Researcher: The target is a PqqD family chaperone of lasso peptide biosynthesis from Pseudomonas, and the binder is a nanobody.

Target sequence: MSEITLSTHLSRVPDLIATEMDGDLVMMSIEKGQYFGIGGIGSRVWTLLETPMSIADLARIILQEYEVDEVTCQADLLTFAQDLLDHGVVRAS

Starting nanobody: DVQLQASGGGSVQAGGSLRLSCVASQNIFGRGSAGWYRQVPGSQRERVALIDGSRTSYAGSVEGRFTISRDNAKNSIYLQMNNLKPEDSAVYYCRAEVFYSYWGQGTQVTVSS

Co-folded model of the target and the binder:
Amino acid sequence: MSEITLSTHLSRVPDLIATEMDGDLVMMSIEKGQYFGIGGIGSRVWTLLETPMSIADLARIILQEYEVDEVTCQADLLTFAQDLLDHGVVRAS
Amino acid sequence: DVQLQASGGGSVQAGGSLRLSCVASQNIFGRGSAGWYRQVPGSQRERVALIDGSRTSYAGSVEGRFTISRDNAKNSIYLQMNNLKPEDSAVYYCRAEVFYSYWGQGTQVTVSS
Repeated sequence: MSEITLSTHLSRVPDLIATEMDGDLVMMSIEKGQYFGIGGIGSRVWTLLETPMSIADLARIILQEYEVDEVTCQADLLTFAQDLLDHGVVRAS
Repeated sequence: DVQLQASGGGSVQAGGSLRLSCVASQNIFGRGSAGWYRQVPGSQRERVALIDGSRTSYAGSVEGRFTISRDNAKNSIYLQMNNLKPEDSAVYYCRAEVFYSYWGQGTQVTVSS
């Protein structure tokens, strides 16, 4: 169980502690026991995940809101999604 | 790993101008938004300028005096600061906002009366 795709759905792990610091959203990594920050597009993705969503749907919304290249955005989002999974802050289905 | 290098700070008299530069080690400024922030000791960082594609926005305190620009071929963003005031004195940080935030090390701007 290791490879995510654009069809993978993400949902937030419940009861995470998150706070805003210097314009970034700061969260505790459950798996790494460290704080990490996300901002810009990452913060928007986190907001969208108030409802479980596929990575394809996340990318579609981001592409409507930001002036970024589609192929690059999809690749970066897959990398970001994998990193969120590794931090234990989201689940995949 | 992405590294941002800020430069162009210095000392200037009130009413003067400075141009800040920020160079990224990778082509990231076209992959999301980017901006300039400033911080005086004891305060939170304040966003002063943001660029996202063709769109720009500014803090009210600097609007009309500061201009952010981007040169993707040089992996760089800039902040042109005109009509500087003593209250503009701060450490200025560049930031790239893709899915994570990347910050430069800061460059000091000092404006004397």

How does it sit?

Modeller: All structures and outcomes here are computed predictions, with nothing measured in an assay. Numbering is sequential along each chain, with no antibody scheme.

In CDR3, F99 nestles among the target's helical residues I41, G42, V45, D76, L77 and F80. Beside it, Y100 lies against the target's I38 and F80 and hydrogen-bonds to D83, while the binder's R95 and S101 hold the target's D24. CDR1 reaches the target's D76 through R31, and CDR2 meets the target loop from E65 to E67. This design is our initial template, the best so far, on which each round builds.

Researcher: In the model, does R95K tighten or loosen the complex?

Modeller: It loosens the predicted complex. Lysine keeps this CDR3 position's salt bridge to the target's D24, but the binder's E97 now sits close to that same aspartate. Arginine's broader charged group may be better at keeping the two acids from repelling each other. R95 stays.

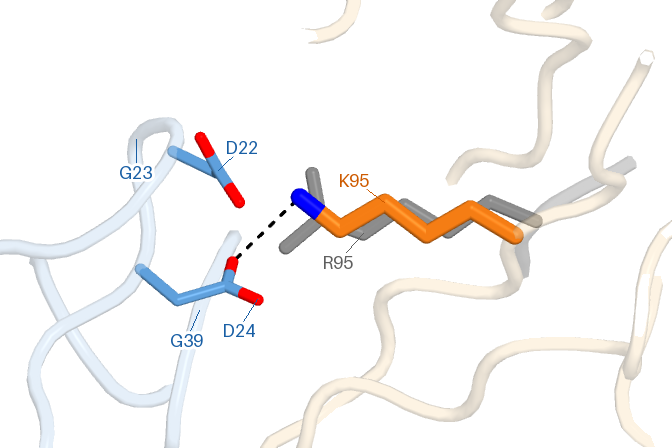
R95K near the target's D22, G23, D24 and G39, with the old side chain gray, the new one orange and target residues blue. The close-ups each come from a single predicted structure, whose polar contacts are dashed; the text counts only contacts that most of the models share.

Researcher: Is R31Y harmful or helpful?

Modeller: Very harmful, by prediction. In CDR1, arginine rests on the target's T72 and forms a salt bridge with D76. With tyrosine, the model cannot place the nanobody reliably, so there are no new contacts to read. Losing the positive charge is a plausible cause.

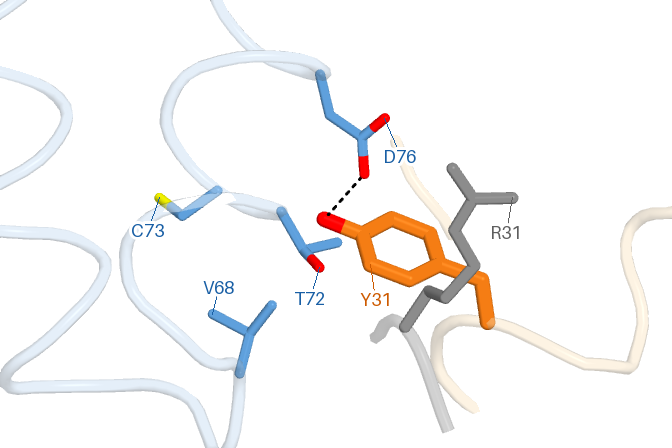
R31Y with the target's V68, T72, C73 and D76.

Researcher: Is R31M an upgrade?

Modeller: No, a large predicted downgrade, again without a dependable binding mode. Methionine is long and flexible like arginine but cannot pair with the target's D76, which suggests that reach alone is insufficient.

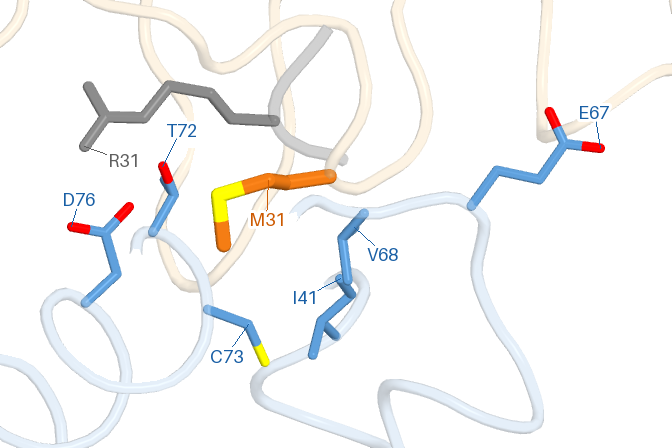
R31M with target residues including V68, T72 and D76.

Researcher: If F99Y went into the binder, would the complex be more or less stable?

Modeller: Much less stable, the model predicts, and it settles on no clear arrangement. The phenylalanine occupies a largely nonpolar pocket lined by the target's I41, V45, L77 and F80. An added hydroxyl may crowd that space or be buried without a hydrogen-bond partner.

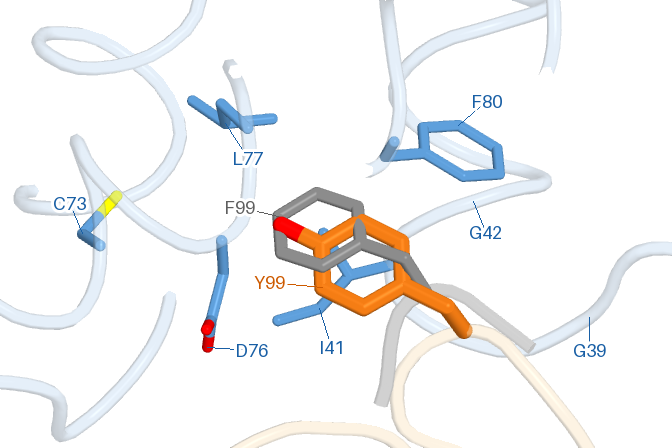
F99Y among target residues including I41, G42, L77 and F80.

Researcher: What does S54R do to the modelled grip?

Modeller: It loosens it greatly. This CDR2 serine hydrogen-bonds to the target's E67 through both backbone and side chain. Arginine might seem a natural partner for glutamate, yet the docking becomes uncertain. The close fit probably depends on a short side chain.

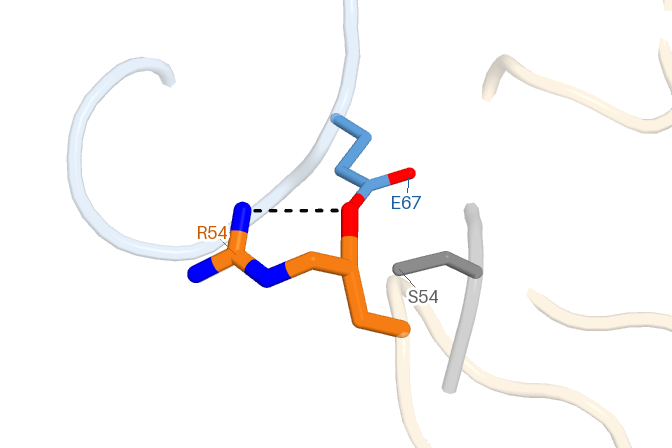
S54R beside the target's E67.

Researcher: Does S101Y help or harm?

Modeller: It does severe harm in the prediction. The CDR3 serine hydrogen-bonds to the target's D24, and the tyrosine variant has no trustworthy placement. Both have a hydroxyl, but tyrosine holds it much farther out, on a ring that may not fit against these target strands.

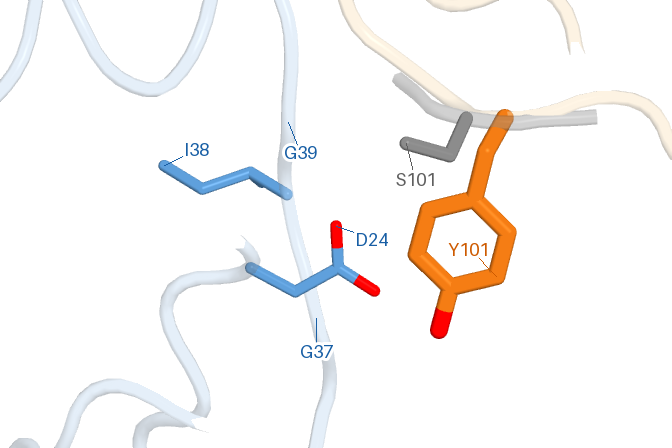
S101Y with the target's D24, G37, I38 and G39.

Researcher: Are G30R and F99V together an upgrade?

Modeller: No, a steep computed downgrade, with the binding mode unresolved. G30 in CDR1 has no consistent contact with the target, whereas F99 fills the helical pocket. Valine probably leaves much of that empty, though the two mutations cannot be judged separately.

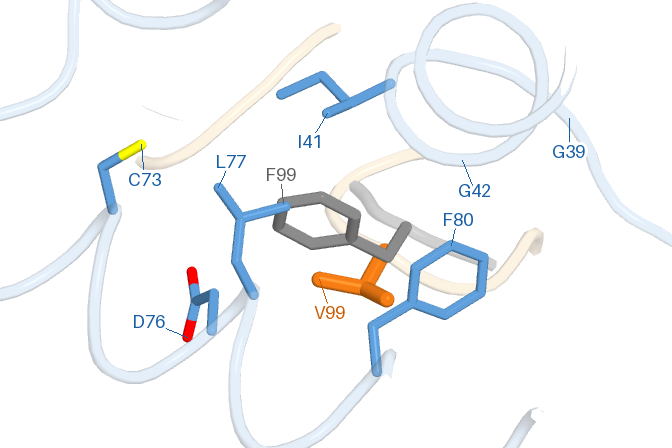
F99V among target residues including I41, G42, L77 and F80.

Researcher: Would S33A make the complex more or less stable?

Modeller: More stable, as modelled. The CDR1 serine makes no lasting target contact, but alanine rests against the target's Y66. A methyl group plausibly suits that aromatic surface better than a hydroxyl that must give up water. Hydrogen bonds also appear between the backbones of the binder's V98 and the target's G42, and from the framework's W103 to the target's D24. The S33A design becomes the template.

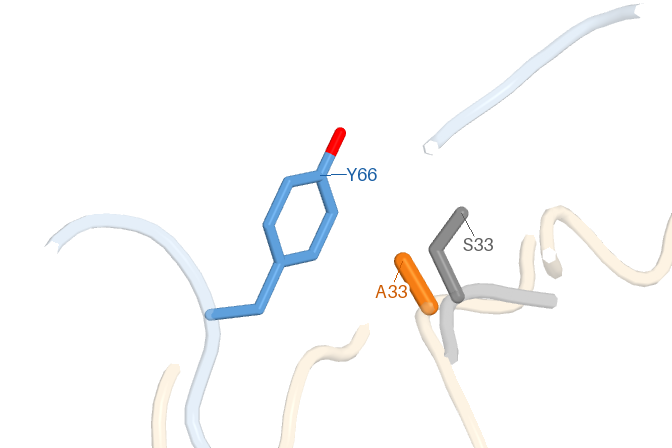
S33A beside the target's Y66.

Researcher: Do R55S and F99S tighten or loosen it?

Modeller: Together they loosen the predicted complex drastically. In CDR2, R55 hydrogen-bonds to the backbone of the target's E65 and lies along E67, forming a salt bridge with it. F99 supplies the pocket contacts and a backbone bond to the target's G42. With serines at both, no convincing complex emerges, and either loss could be responsible.

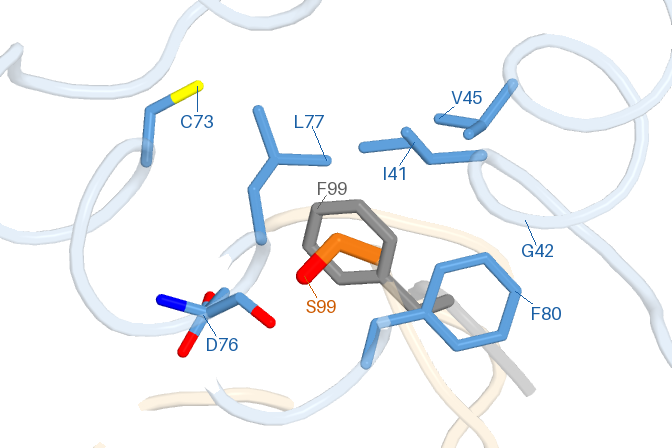
F99S among target residues including I41, V45, L77 and F80.

Researcher: Is F99H alone helpful or harmful?

Modeller: The prediction is that it is very harmful, leaving the nanobody's position uncertain. Histidine keeps a flat ring, but a smaller and more polar one. Burying its nitrogens beside the target's I41, L77 and F80 is probably costly.

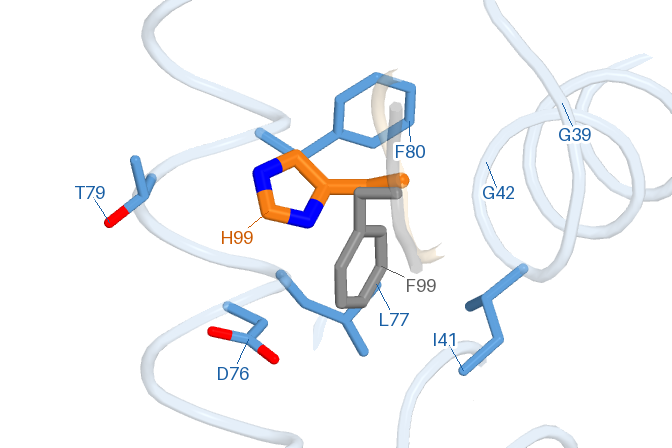
F99H among target residues including I41, D76, L77 and F80.

Researcher: Would F99L count as an upgrade?

Modeller: No, a predicted downgrade, though milder than with histidine. Leucine still touches the target's I41, D76, L77 and F80, but loses G42 and V45, along with the backbone bond to G42. Its nonpolar character seems to preserve the docking while its shape fills the pocket less completely. The template keeps F99.

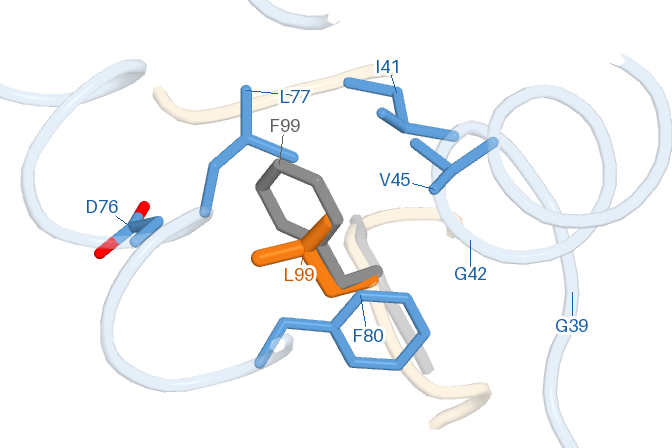
F99L with target residues including I41, G42, V45 and F80.

Researcher: With R31L, is the complex more or less stable?

Modeller: Far less stable by computation, with no reliable geometry. Leucine might cover some of the target's T72, as arginine does, but like tyrosine and methionine it offers D76 no countercharge.

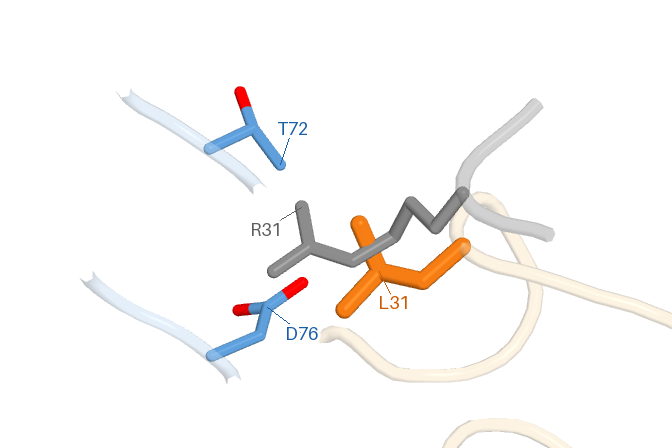
R31L beside the target's T72 and D76.

Researcher: Does V98H tighten or loosen the modelled complex?

Modeller: It tightens it. In CDR3, valine engages the target only through backbone hydrogen bonds, to I41 and G42. Histidine keeps the I41 bond and drops the other, while its ring lies against the target's D76 and hydrogen-bonds to it. Giving that acid another polar partner likely explains the gain. V98H joins the template.

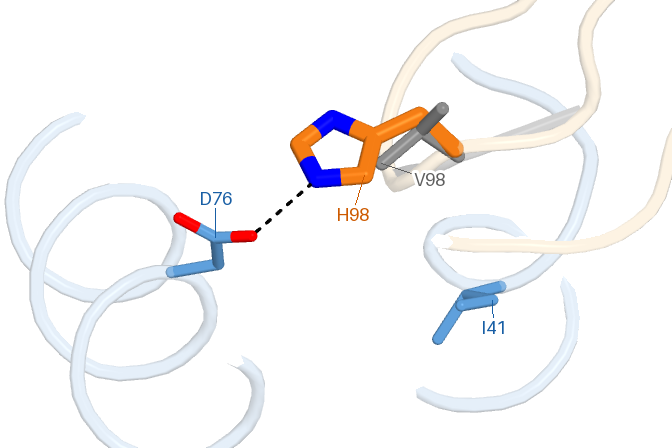
V98H with the target's I41 and D76.

Researcher: Are G30N and D52N harmful or helpful as a pair?

Modeller: Helpful, the model predicts. Binder position 30 only grazes the target's V68, before and after. In CDR2, D52 already leans on the target's Y66 and hydrogen-bonds to the E67 backbone; asparagine keeps both and adds a bond to the E65 backbone. Its amide can donate hydrogen bonds and removes a negative charge near two glutamates. That makes chemical sense, but neither mutation is tested alone, so the credit belongs to the pair. Both carry forward.

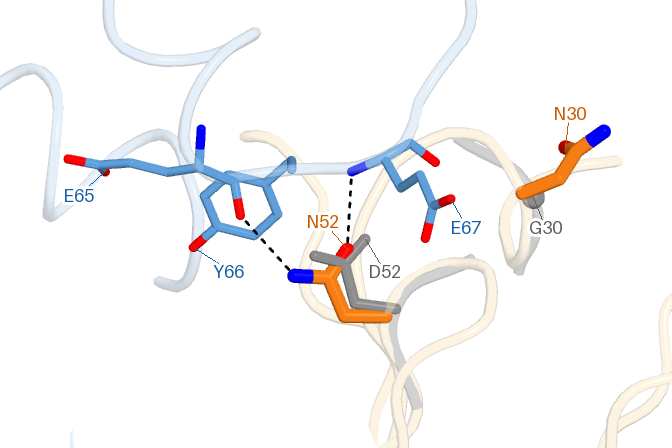
D52N and G30N, with the target's E65, Y66 and E67.

Researcher: Is G32Y an upgrade?

Modeller: No, the model calls it a downgrade. This CDR1 glycine just brushes the target's I41, Y66 and V68. Tyrosine presses against them and D76, hydrogen-bonding to D76 and the E67 backbone. The binder's R31 also gains contact with the target's V68, and F99 a backbone bond to the target's G39.

However, the binder's H98 loses its hold on the target's D76, and S54 loses its side-chain bond to the target's E67. The ring seems to displace interactions worth more than those it adds, so G32 stays.

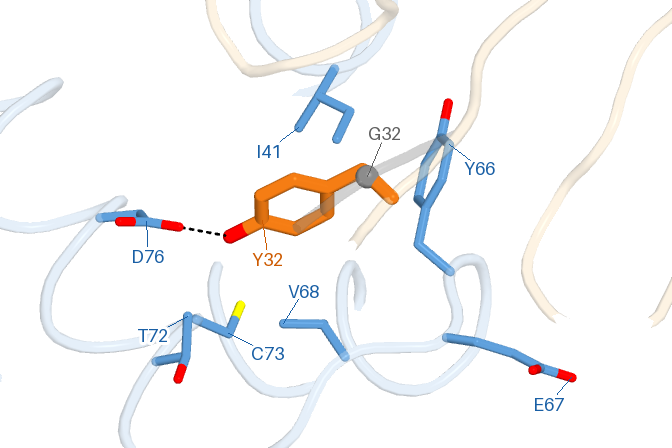
G32Y among target residues including I41, Y66, E67, V68 and D76.

Researcher: Would H98P leave the complex more or less stable?

Modeller: Much less stable, in the prediction. The backbone bond to the target's I41 survives, and the binder's R95 gains one to the target's G23 backbone, but the packing and hydrogen bond with D76 vanish. Valine lacks those too, so they may not explain the whole drop. Proline's rigid ring could also strain CDR3 right beside F99. H98 remains.

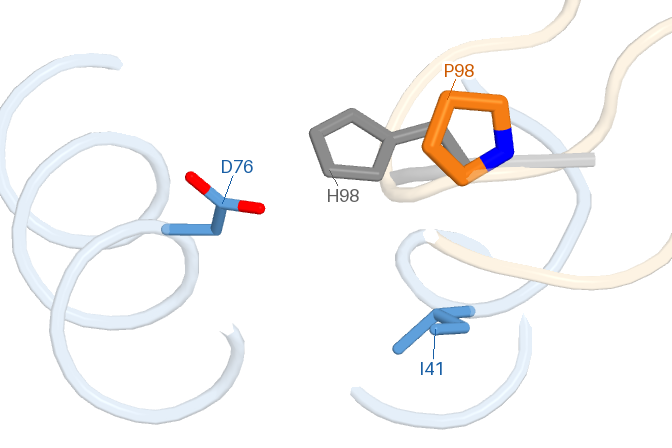
H98P with the target's I41 and D76.

Researcher: Does R31F tighten or loosen the complex?

Modeller: It loosens the modelled complex sharply. Phenylalanine touches the target's I41, Y66, V68, T72, C73 and D76, and the binder's F99 gains a backbone bond to the target's G39. But the salt bridge to D76 is gone, the binder's A33 and N52 both leave the target's Y66, and N52 loses its bond to the E65 backbone. Wider nonpolar contact apparently cannot make up for the missing charge and the disturbed neighbours. R31 stays.

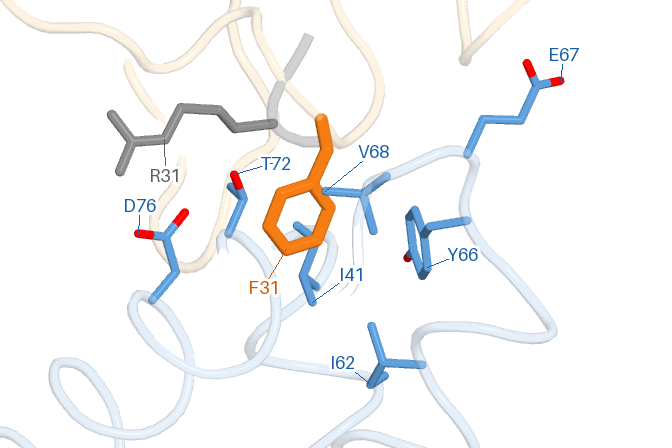
R31F among target residues including I41, Y66, V68, T72 and D76.

Researcher: Which design comes out best overall?

Modeller: The template carrying G30N, S33A, D52N and V98H. It is predicted to bind far better than the starting nanobody, and the model is confident about its interface.

Final sequence: DVQLQASGGGSVQAGGSLRLSCVASQNIFNRGAAGWYRQVPGSQRERVALINGSRTSYAGSVEGRFTISRDNAKNSIYLQMNNLKPEDSAVYYCRAEHFYSYWGQGTQVTVSS

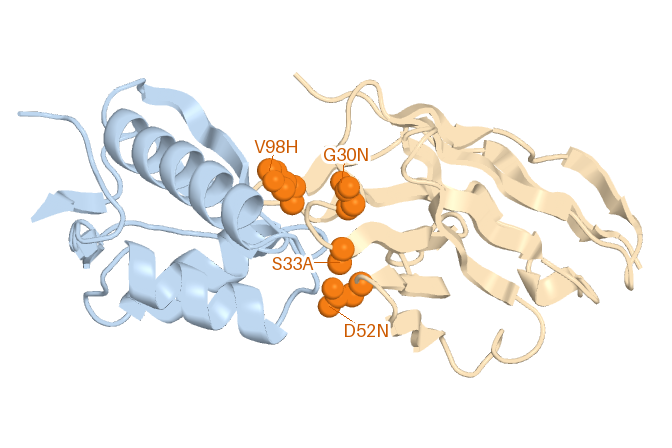
The whole final complex, with the target pale blue, the binder pale orange and the side chains that differ from the start as orange spheres.

Researcher: So what does this target want from a binder?

Modeller: The predictions favor phenylalanine at binder position 99, filling the nonpolar pocket between the target's helices, with Y100 alongside. For the target's D76, they favor arginine at binder position 31 and hydrogen-bonding histidine at 98. For its D24, they favor the binder's R95 over lysine and a small serine at 101, with W103 adding a bond.

Along the target's E65 to E67 loop, the preferred binder residues are compact: alanine at 33 against Y66, serine at 54, and asparagine at 52, tested only alongside N30. The binder's R55 also bonds to this loop's backbone.

The predictions argue against uncharged replacements at 31, smaller or more polar side chains at 99, proline at 98, and bulky residues at 32, 54 or 101. Extra contacts look unfavorable here when they cost the polar interactions already in place.